# Reading a nanobody interface, one step at a time

The starting design is a nanobody modelled against a GNAT family N-acetyltransferase from Clostridia, where it sits across a helix and the neighbouring strands.

Target sequence: MNIRFAEIKDRELLISYDKHISKEEMRNIIQQSRIILVEDHNQFVGWLRYNLFWDHTPFINMLYILEEYRGKGFGRQVVEFWENEMRPQEASV

Starting nanobody: QVQLVESGGGLVQAGGSLRLSCAASGFTDFIPLMAWYRQAPGKEREWVAAIITVSDRTKYADSVKGRFTISRDNAKNTVYLQMNSLKPEDTAVYYCYVLNYGPYWGQGTQVTVSA

Predicted complex (target, then binder):
């Protein structure tokens, strides 16, 4: 299993699954590191997309796992990855 | 069958409190996020609060910070919104929201705050 931020090379794949986002907007979202991909044995499993309310409050907009990969813990693991990535932005003492 | 059942709405005087509940049932997999939205007449639906289920970390819209508290029952897939120090501008239909491979919405519960 591999969990990573999406890159420009992933744009066509993501557009094929998320039909509500234009090609131009998908490029912008990827460049802003707003999409996290889940892969398993080099196969696409799903993605998480988030935004920042008021430029500082991370909020999950989408979590999608392909139906054949559901119930196997992928969704939980990508959310855990996302929370770990967001902790440096929520620095508290 | 996926179901979201809200309860706890009603009429309350300004300065009062209400506690909303939303019971989520029929979900066969992990629910990463539960939230509350609201919609006042003639306005767009707006986000109010959210809770991330893996950590119970909470997030709030600025307009409700310090007055509202979102929480959940880990065992029951139930989310709560404790609303204190209510103001007339809090009057709206409050919607339960669950993220589970896409959005799910409740039917809404009316909250009316009189001056």
């Amino acid at each position: 299993m591999n969990i990573r931020f999406a890159e420009i090379k992933d744009r066509e794949l993501l557009i094929s699954y998320d039909k509500h986002i234009s090609k131009e907007e998908m490029r912008n979202i990827i460049q802003q590191s707003r999409i996290i991909l889940v892969e398993d044995h080099n196969q696409f499993v799903g993605w998480l997309r988030y935004n920042l309310f008021w430029d500082h409050t991370p909020f999950i907009n989408m979590l999608y796992i392909l139906e054949e990969y559901r119930g196997k813990g992928f969704g939980r693991q990508v959310v855990e990855f996302w929370e770990n990535e967001m902790r440096p932005q929520e620095a508290s003492v | 069958q996926v179901q979201l059942v809200e309860s706890g709405g009603g009429l309350v005087q300004a300065g009062g409190s209400l506690r909303l509940s939303c019971a989520a049932s029929g979900f066969t997999d992990f629910i990463p996020l539960m939230a509350w939205y609201r919609q006042a007449p003639g306005k767009e639906r707006e986000w109010v609060a959210a809770i991330i289920t893996v950590s119970d970390r909470t997030k709030y819209a600025d307009s409700v910070k310090g007055r509202f508290t979102i929480s959940r029952d880990n065992a029951k897939n139930t989310v709560y919104l404790q609303m204190n120090s209510l103001k007339p501008e809090d009057t709206a239909v409050y919607y339960c929201y669950v993220l589970n491979y896409g959005p799910y919405w409740g039917q809404g519960t009316q909250v009316t705050v009189s001056a």

Numbering runs sequentially along each chain rather than following an antibody scheme. The binder's CDR1 and CDR2 loops reach the helix, CDR3 lies along the strands, and framework Trp47 rests against the target's Phe53, Trp54 and Phe59.

All structures and outcomes here are computed predictions, untested by experiment. Each step mutates the binder and compares it with the baseline, the best design so far.

## 1. Pro32Gly

Does Pro32Gly tend to improve or spoil binding? It is predicted to spoil it. In CDR1, Pro32 leans on the target's Leu63; with glycine, the binder has no reliable placement. Losing both a nonpolar contact and proline's stiffness may leave the loop too loose. Proline stays.

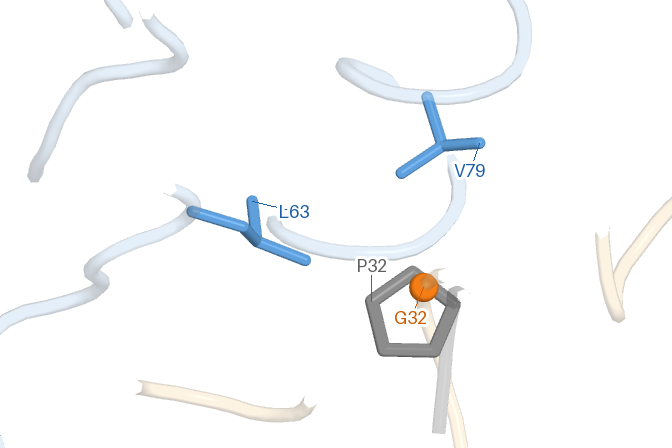
Pro32Gly beside the target's Leu63 and Val79, with the old side chain gray, the new one orange and target residues blue. Here and below, any dashes link polar atoms that lie close in one sampled model; the text goes by what most predictions agree on, which may be fewer bonds.

## 2. Gly102Asp

Is binding increased, decreased or unchanged by Gly102Asp? Predicted binding is essentially unchanged. Gly102 in CDR3 only grazes the target's Leu63, and aspartate finds no lasting partner, so the added charge seems to have little to act on. The baseline keeps glycine.

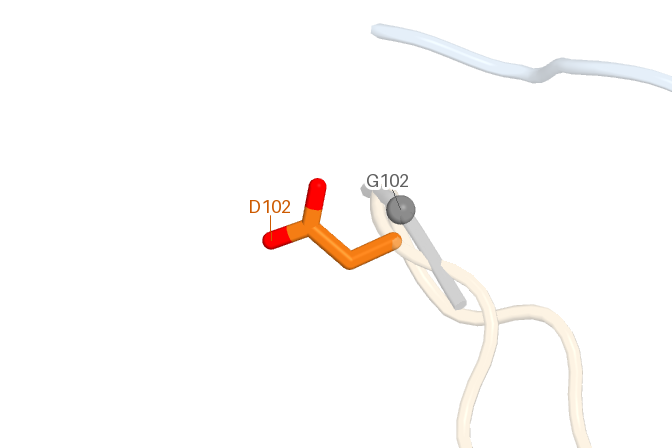
Gly102Asp, with no target residue near enough to be drawn.

## 3. Asn100Ala

What does Asn100Ala do to the interaction? It tightens it in the model. Asn100 in CDR3 has no regular target contact, and alanine merely brushes the target's Leu63. Elsewhere, binder Asp29 gains a salt bridge to target Arg70, and binder Tyr101 reaches Leu63. The smaller side chain may let the loop settle. Ala100 joins the baseline.

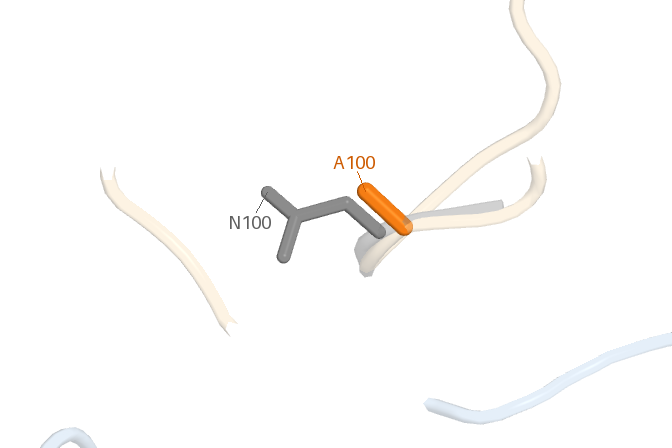
Asn100Ala, with no target residue within drawing range.

## 4. Leu99Phe

How does Leu99Phe compare with the baseline in affinity? It is predicted to fall far short. Leu99 in CDR3 nestles against Ile60 on a target strand, whereas the phenylalanine variant cannot be placed with confidence. Both side chains are hydrophobic, so the ring's size or shape is the likely trouble. Leucine remains.

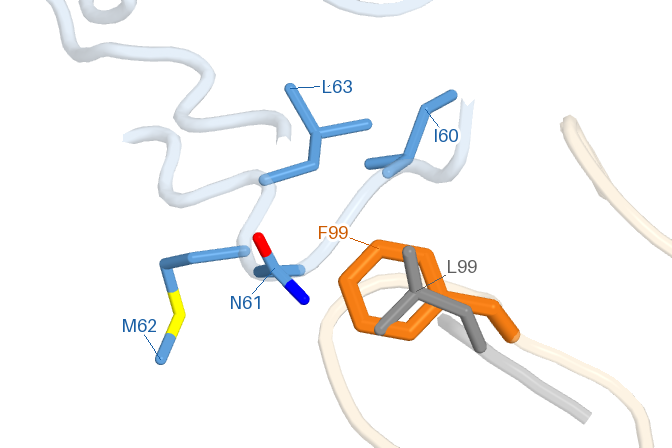
Leu99Phe next to the target's Ile60, Asn61, Met62 and Leu63.

## 5. Leu33Gln

Does Leu33Gln weaken or strengthen binding? The prediction is that it strengthens it. Leu33 in CDR1 touches the target's Phe59. Glutamine keeps that contact, adds Ile60 and hydrogen-bonds to the Ile60 backbone, while binder Ala35 also meets Phe59. An exposed strand backbone offers polar groups that an amide can satisfy and leucine cannot, which plausibly explains the gain. Gln33 is carried forward.

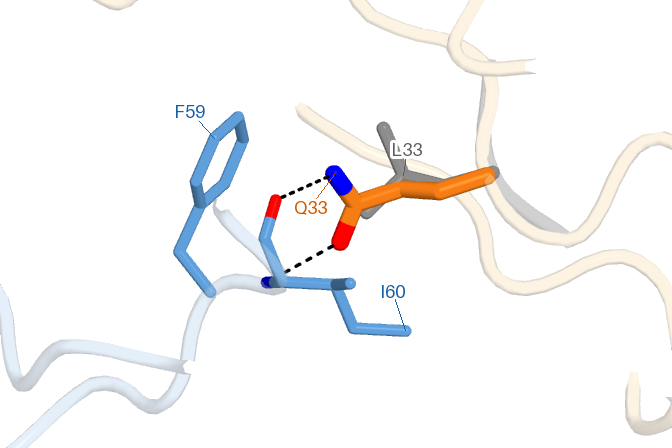
Leu33Gln with the target's Phe59 and Ile60.

## 6. Val54Phe

After Val54Phe, how well does the nanobody bind? Probably much less well, by the prediction. Val54 in CDR2 sits against Arg76, Val79 and Glu80 on the target helix. Phenylalanine touches all of these and Glu83 too, so the contacts alone do not explain the drop. A large ring may fit this highly charged surface poorly. Valine is kept.

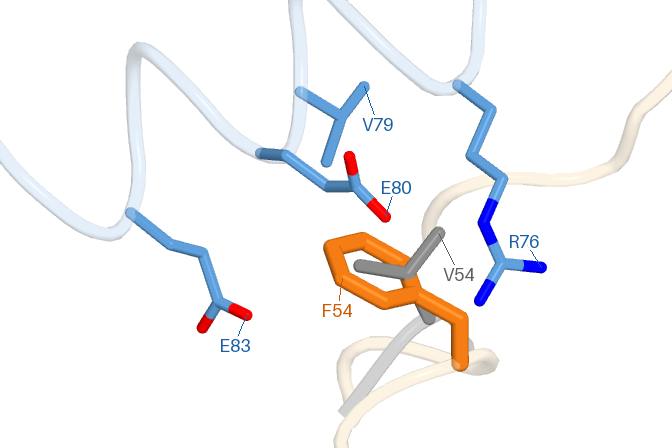
Val54Phe against the target's Arg76, Val79, Glu80 and Glu83.

## 7. Ile52Ser

Is Ile52Ser likely to help or harm binding? It is expected to harm it badly. Ile52 in CDR2 presses against the target's Trp82 and Glu83, and with serine the binding arrangement becomes uncertain. A small polar group presumably cannot replace isoleucine's nonpolar surface beside the tryptophan. The baseline stands.

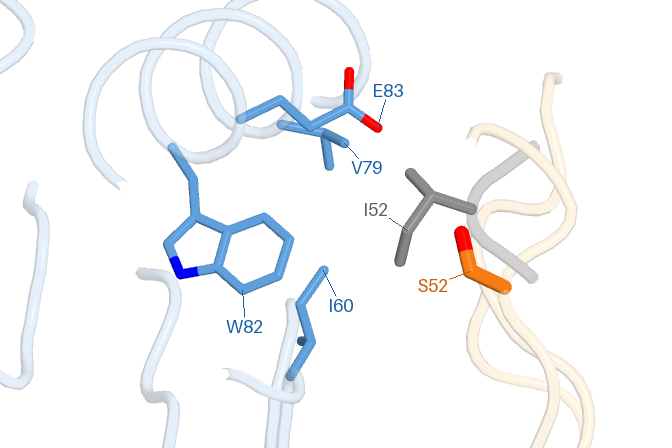
Ile52Ser among the target's Ile60, Val79, Trp82 and Glu83.

## 8. Phe30Ser and Gln33Met

Do Phe30Ser and Gln33Met together raise binding, lower it or leave it alone? Predicted binding drops sharply, and no dependable pose emerges. In the baseline, Phe30 in CDR1 spans the target's Leu63, Gly75, Arg76 and Val79. Serine gives up that ring, while methionine lacks the amide that Gln33 offers the target's Ile60 backbone. Either loss could be responsible, and neither mutation is kept.

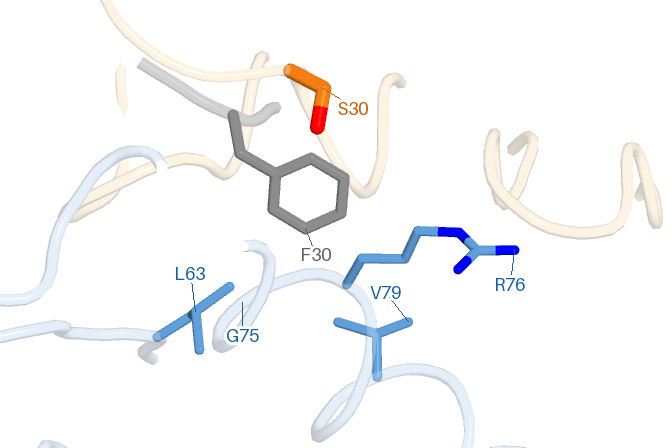
Phe30Ser near the target's Leu63, Gly75, Arg76 and Val79.

## 9. Ile52Gly, Val54Thr and Ala100Ser

What do Ile52Gly, Val54Thr and Ala100Ser do to the interaction? They loosen it greatly in the model, leaving the binder's position unresolved. Glycine removes the side chain facing target Trp82, threonine brings a hydroxyl to the contact with target Val79, and serine alters a position with no consistent contact. Step 7 makes position 52 a suspect, but the effects cannot be separated. All are dropped.

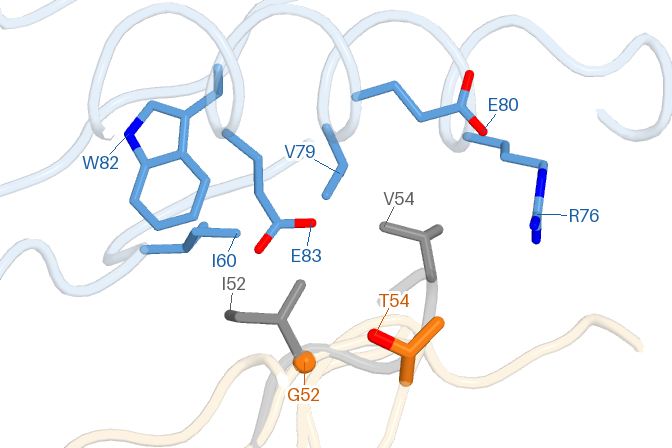
Val54Thr and Ile52Gly, laid onto the earlier design's pose, with the target's Ile60, Arg76, Val79, Glu80, Trp82 and Glu83.

## 10. Phe30Arg, Pro32Gly and Tyr101Phe

How does a variant with Phe30Arg, Pro32Gly and Tyr101Phe measure up? Its predicted affinity lies far below the baseline's, with no trustworthy placement. Arginine puts a positive charge where Phe30 meets the target's Arg76, and Pro32Gly was already unfavorable alone. Tyr101 in CDR3, which contacts the target's Leu63, Tyr64, Ile65 and Arg70, loses its hydroxyl, though the cost of that is unknown. The baseline is unchanged.

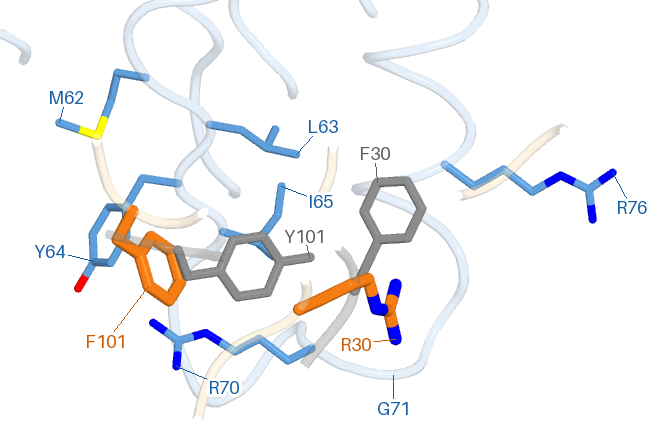
Tyr101Phe and Phe30Arg with the target's Met62, Leu63, Tyr64, Ile65, Arg70, Gly71 and Arg76.

## 11. Gln33Thr and Ser55Gly

Do Gln33Thr and Ser55Gly weaken or strengthen binding? They are predicted to weaken it severely, and the pose is left in doubt. Both replaced residues make hydrogen bonds: Gln33 to the target's Ile60 backbone, and Ser55 in CDR2 to its Glu83. Threonine may be too short for the first, and glycine has no side chain for the second. This step cannot apportion the loss, and the pair is set aside.

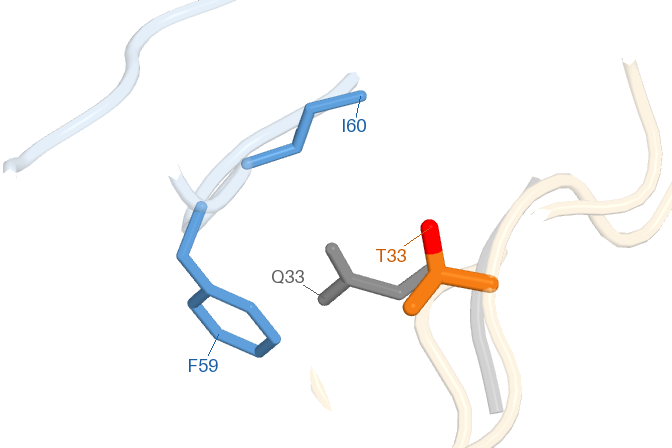
Gln33Thr beside the target's Phe59 and Ile60.

## 12. Pro32Trp and Ile52Trp

With Pro32Trp and Ile52Trp, how well does the design bind? Probably about as well as before, according to the model. Trp32 extends beyond proline's contact with target Leu63 to Gly75, Arg76 and Val79, while binder Phe30 loses Leu63, Gly75 and Arg76. One ring seems to stand in for another. Trp52 keeps target Trp82 but not Glu83, and binder Gly102 gains a backbone hydrogen bond with Leu63. Gains and losses may cancel, and the baseline stays.

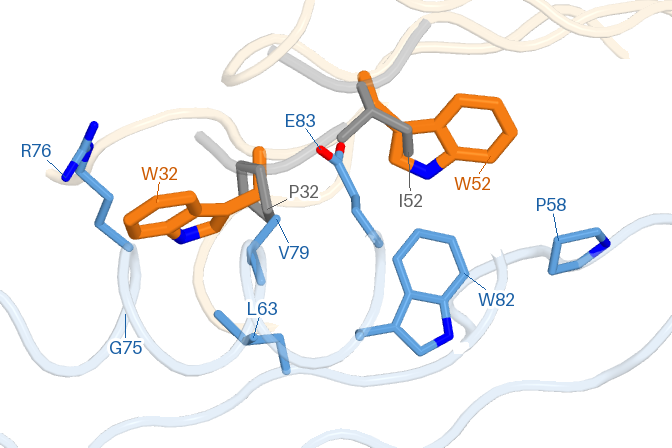
Ile52Trp and Pro32Trp with the target's Pro58, Leu63, Gly75, Arg76, Val79, Trp82 and Glu83.

## 13. Lys59Arg and Tyr97Val

Do Lys59Arg and Tyr97Val tend to improve or spoil binding? They are predicted to improve it. In CDR2, Lys59 touches target Thr57, hydrogen-bonds to the Pro58 backbone and forms a salt bridge with Glu90. Arginine trades the hydrogen bond for packing against Pro58 and bridges both Glu83 and Glu90, a reach that suits its broad charged tip. In CDR3, Val97 gives up tyrosine's faint contact with target Phe59 and Asn61. Binder Asp29 loses its salt bridge, and Leu99 shifts partners. Arginine is a tempting explanation, but it is not tested alone. Both mutations enter the baseline.

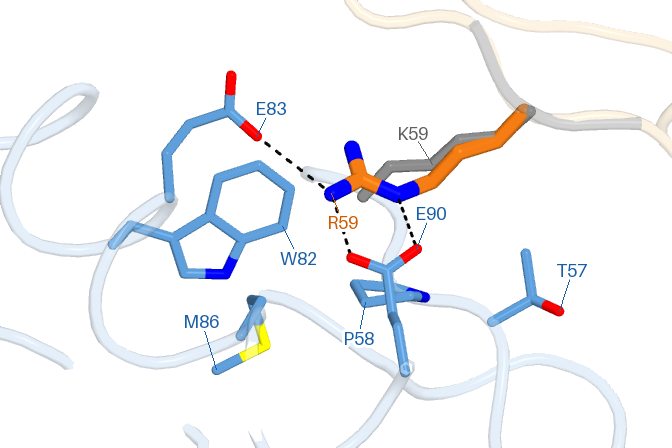
Lys59Arg with the target's Thr57, Pro58, Trp82, Glu83, Met86 and Glu90.

## 14. Gln33Thr

Is binding increased, decreased or unchanged by Gln33Thr alone? It is greatly decreased in the prediction. Threonine just skims the target's Ile60, losing glutamine's backbone hydrogen bond and its contact with Phe59. Binder Arg59 also lets go of target Pro58 and Glu83. Since leucine serves here in the early designs, reach appears to matter as well as hydrogen bonding. Glutamine stays.

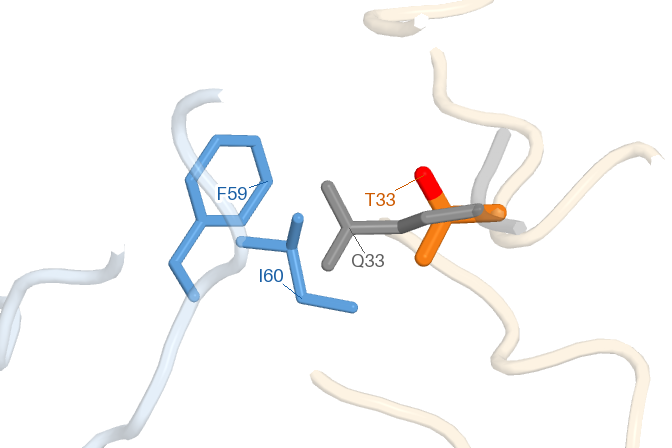
Gln33Thr next to the target's Phe59 and Ile60.

## 15. Gln33Leu and Ile52Asn

What do Gln33Leu and Ile52Asn do to the interaction? They loosen the modelled interaction considerably, and the binder shifts. Leu33 touches the target's Phe59 and Asn61, while Asn52 leaves Trp82 and Glu83 and takes over the hydrogen bond to the Ile60 backbone. Binder Phe30 loses target Leu63 and Gly75. Supplying that bond from another position apparently does not make up for the disruption. Neither mutation is retained.

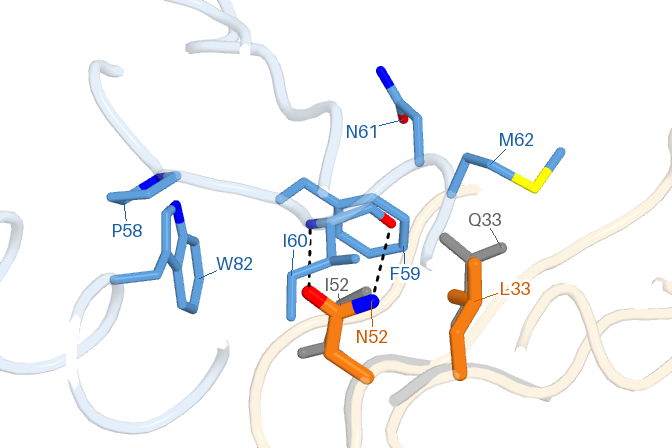
Ile52Asn and Gln33Leu, with the old binder laid onto the new pose, near the target's Pro58, Phe59, Ile60, Asn61, Met62 and Trp82.

## 16. Ile52Lys

How does Ile52Lys compare with the baseline? Its expected affinity is much lower. Lysine still touches the target's Trp82 and hydrogen-bonds to the Pro58 backbone, but it loses isoleucine's contact with Glu83 and forms no salt bridge there. Binder Phe30 and Val54 shed contacts too. As with serine, the site seems to prefer a nonpolar occupant. Isoleucine remains.

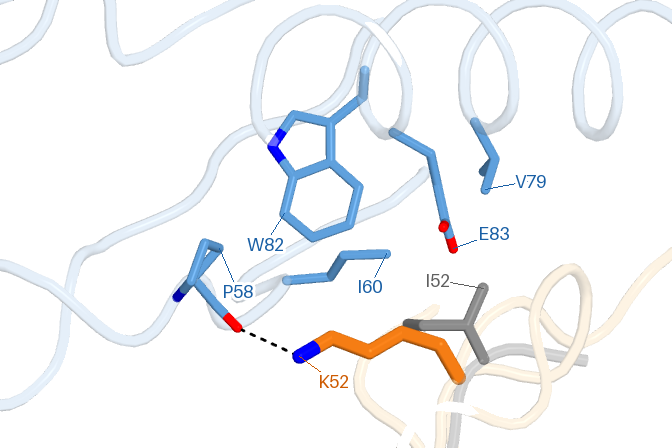
Ile52Lys among the target's Pro58, Ile60, Val79, Trp82 and Glu83.

## 17. Pro32Ala, Ser55Arg and Ala100Gly

Do Pro32Ala, Ser55Arg and Ala100Gly weaken or strengthen binding? Together they are predicted to strengthen it. Ala32 replaces proline's firmer contact with a light touch on the target's Leu63 and Val79. Arg55 swaps serine's hydrogen bond to target Glu83 for one to Asn84, despite lying near the like-charged Arg87. Gly100, like alanine, only grazes Leu63. The salt bridge from binder Asp29 to target Arg70 returns, and binder Leu99 and Tyr101 regain Ile60 and Leu63, respectively. The loops may settle better, though no single mutation can claim the credit. All three are kept.

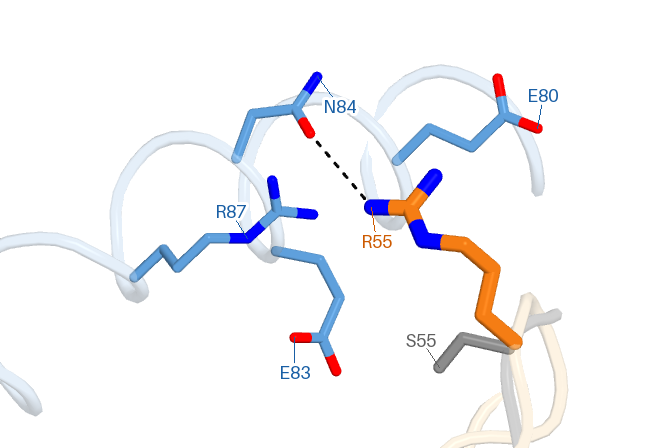
Ser55Arg with the target's Glu80, Glu83, Asn84 and Arg87.

## What this target wants

The design from step 17 is the best overall, with a confidently modelled interface and far better predicted binding than the start. It carries Pro32Ala, Leu33Gln, Ser55Arg, Lys59Arg, Tyr97Val and Asn100Gly.

Final nanobody: QVQLVESGGGLVQAGGSLRLSCAASGFTDFIAQMAWYRQAPGKEREWVAAIITVRDRTRYADSVKGRFTISRDNAKNTVYLQMNSLKPEDTAVYYCVVLGYGPYWGQGTQVTVSA

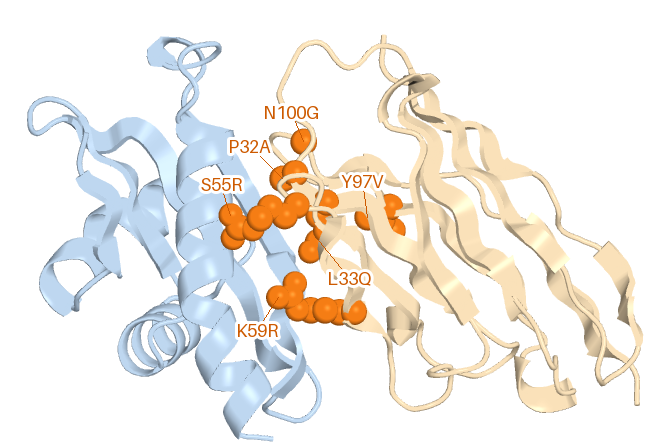
The whole final complex, with the target pale blue, the binder pale orange and side chains that differ from the start as orange spheres.

Along the target's strands, the predictions favor glutamine at binder position 33, long enough to touch Phe59 and bond to the Ile60 backbone. They also favor leucine at 99 and a small residue at 100. Binder Trp47 and Tyr101 supply broad aromatic contacts, although neither is tested alone.

Against the helix, they favor a sizeable hydrophobic residue at 52 beside target Trp82, compact valine at 54, and a ring such as Phe30 over target Leu63 and Val79. Binder Arg57 and Arg59 pair with the helix's glutamates, and Asp29 with target Arg70, though their individual worth is not established.

The predictions disfavor small polar or charged residues at 52, threonine at 33, phenylalanine at 54 or 99, and glycine at 32, where alanine is tolerated in combination. Throughout, they favor side chains that fit their site and preserve neighbouring contacts over those that simply touch more of the target.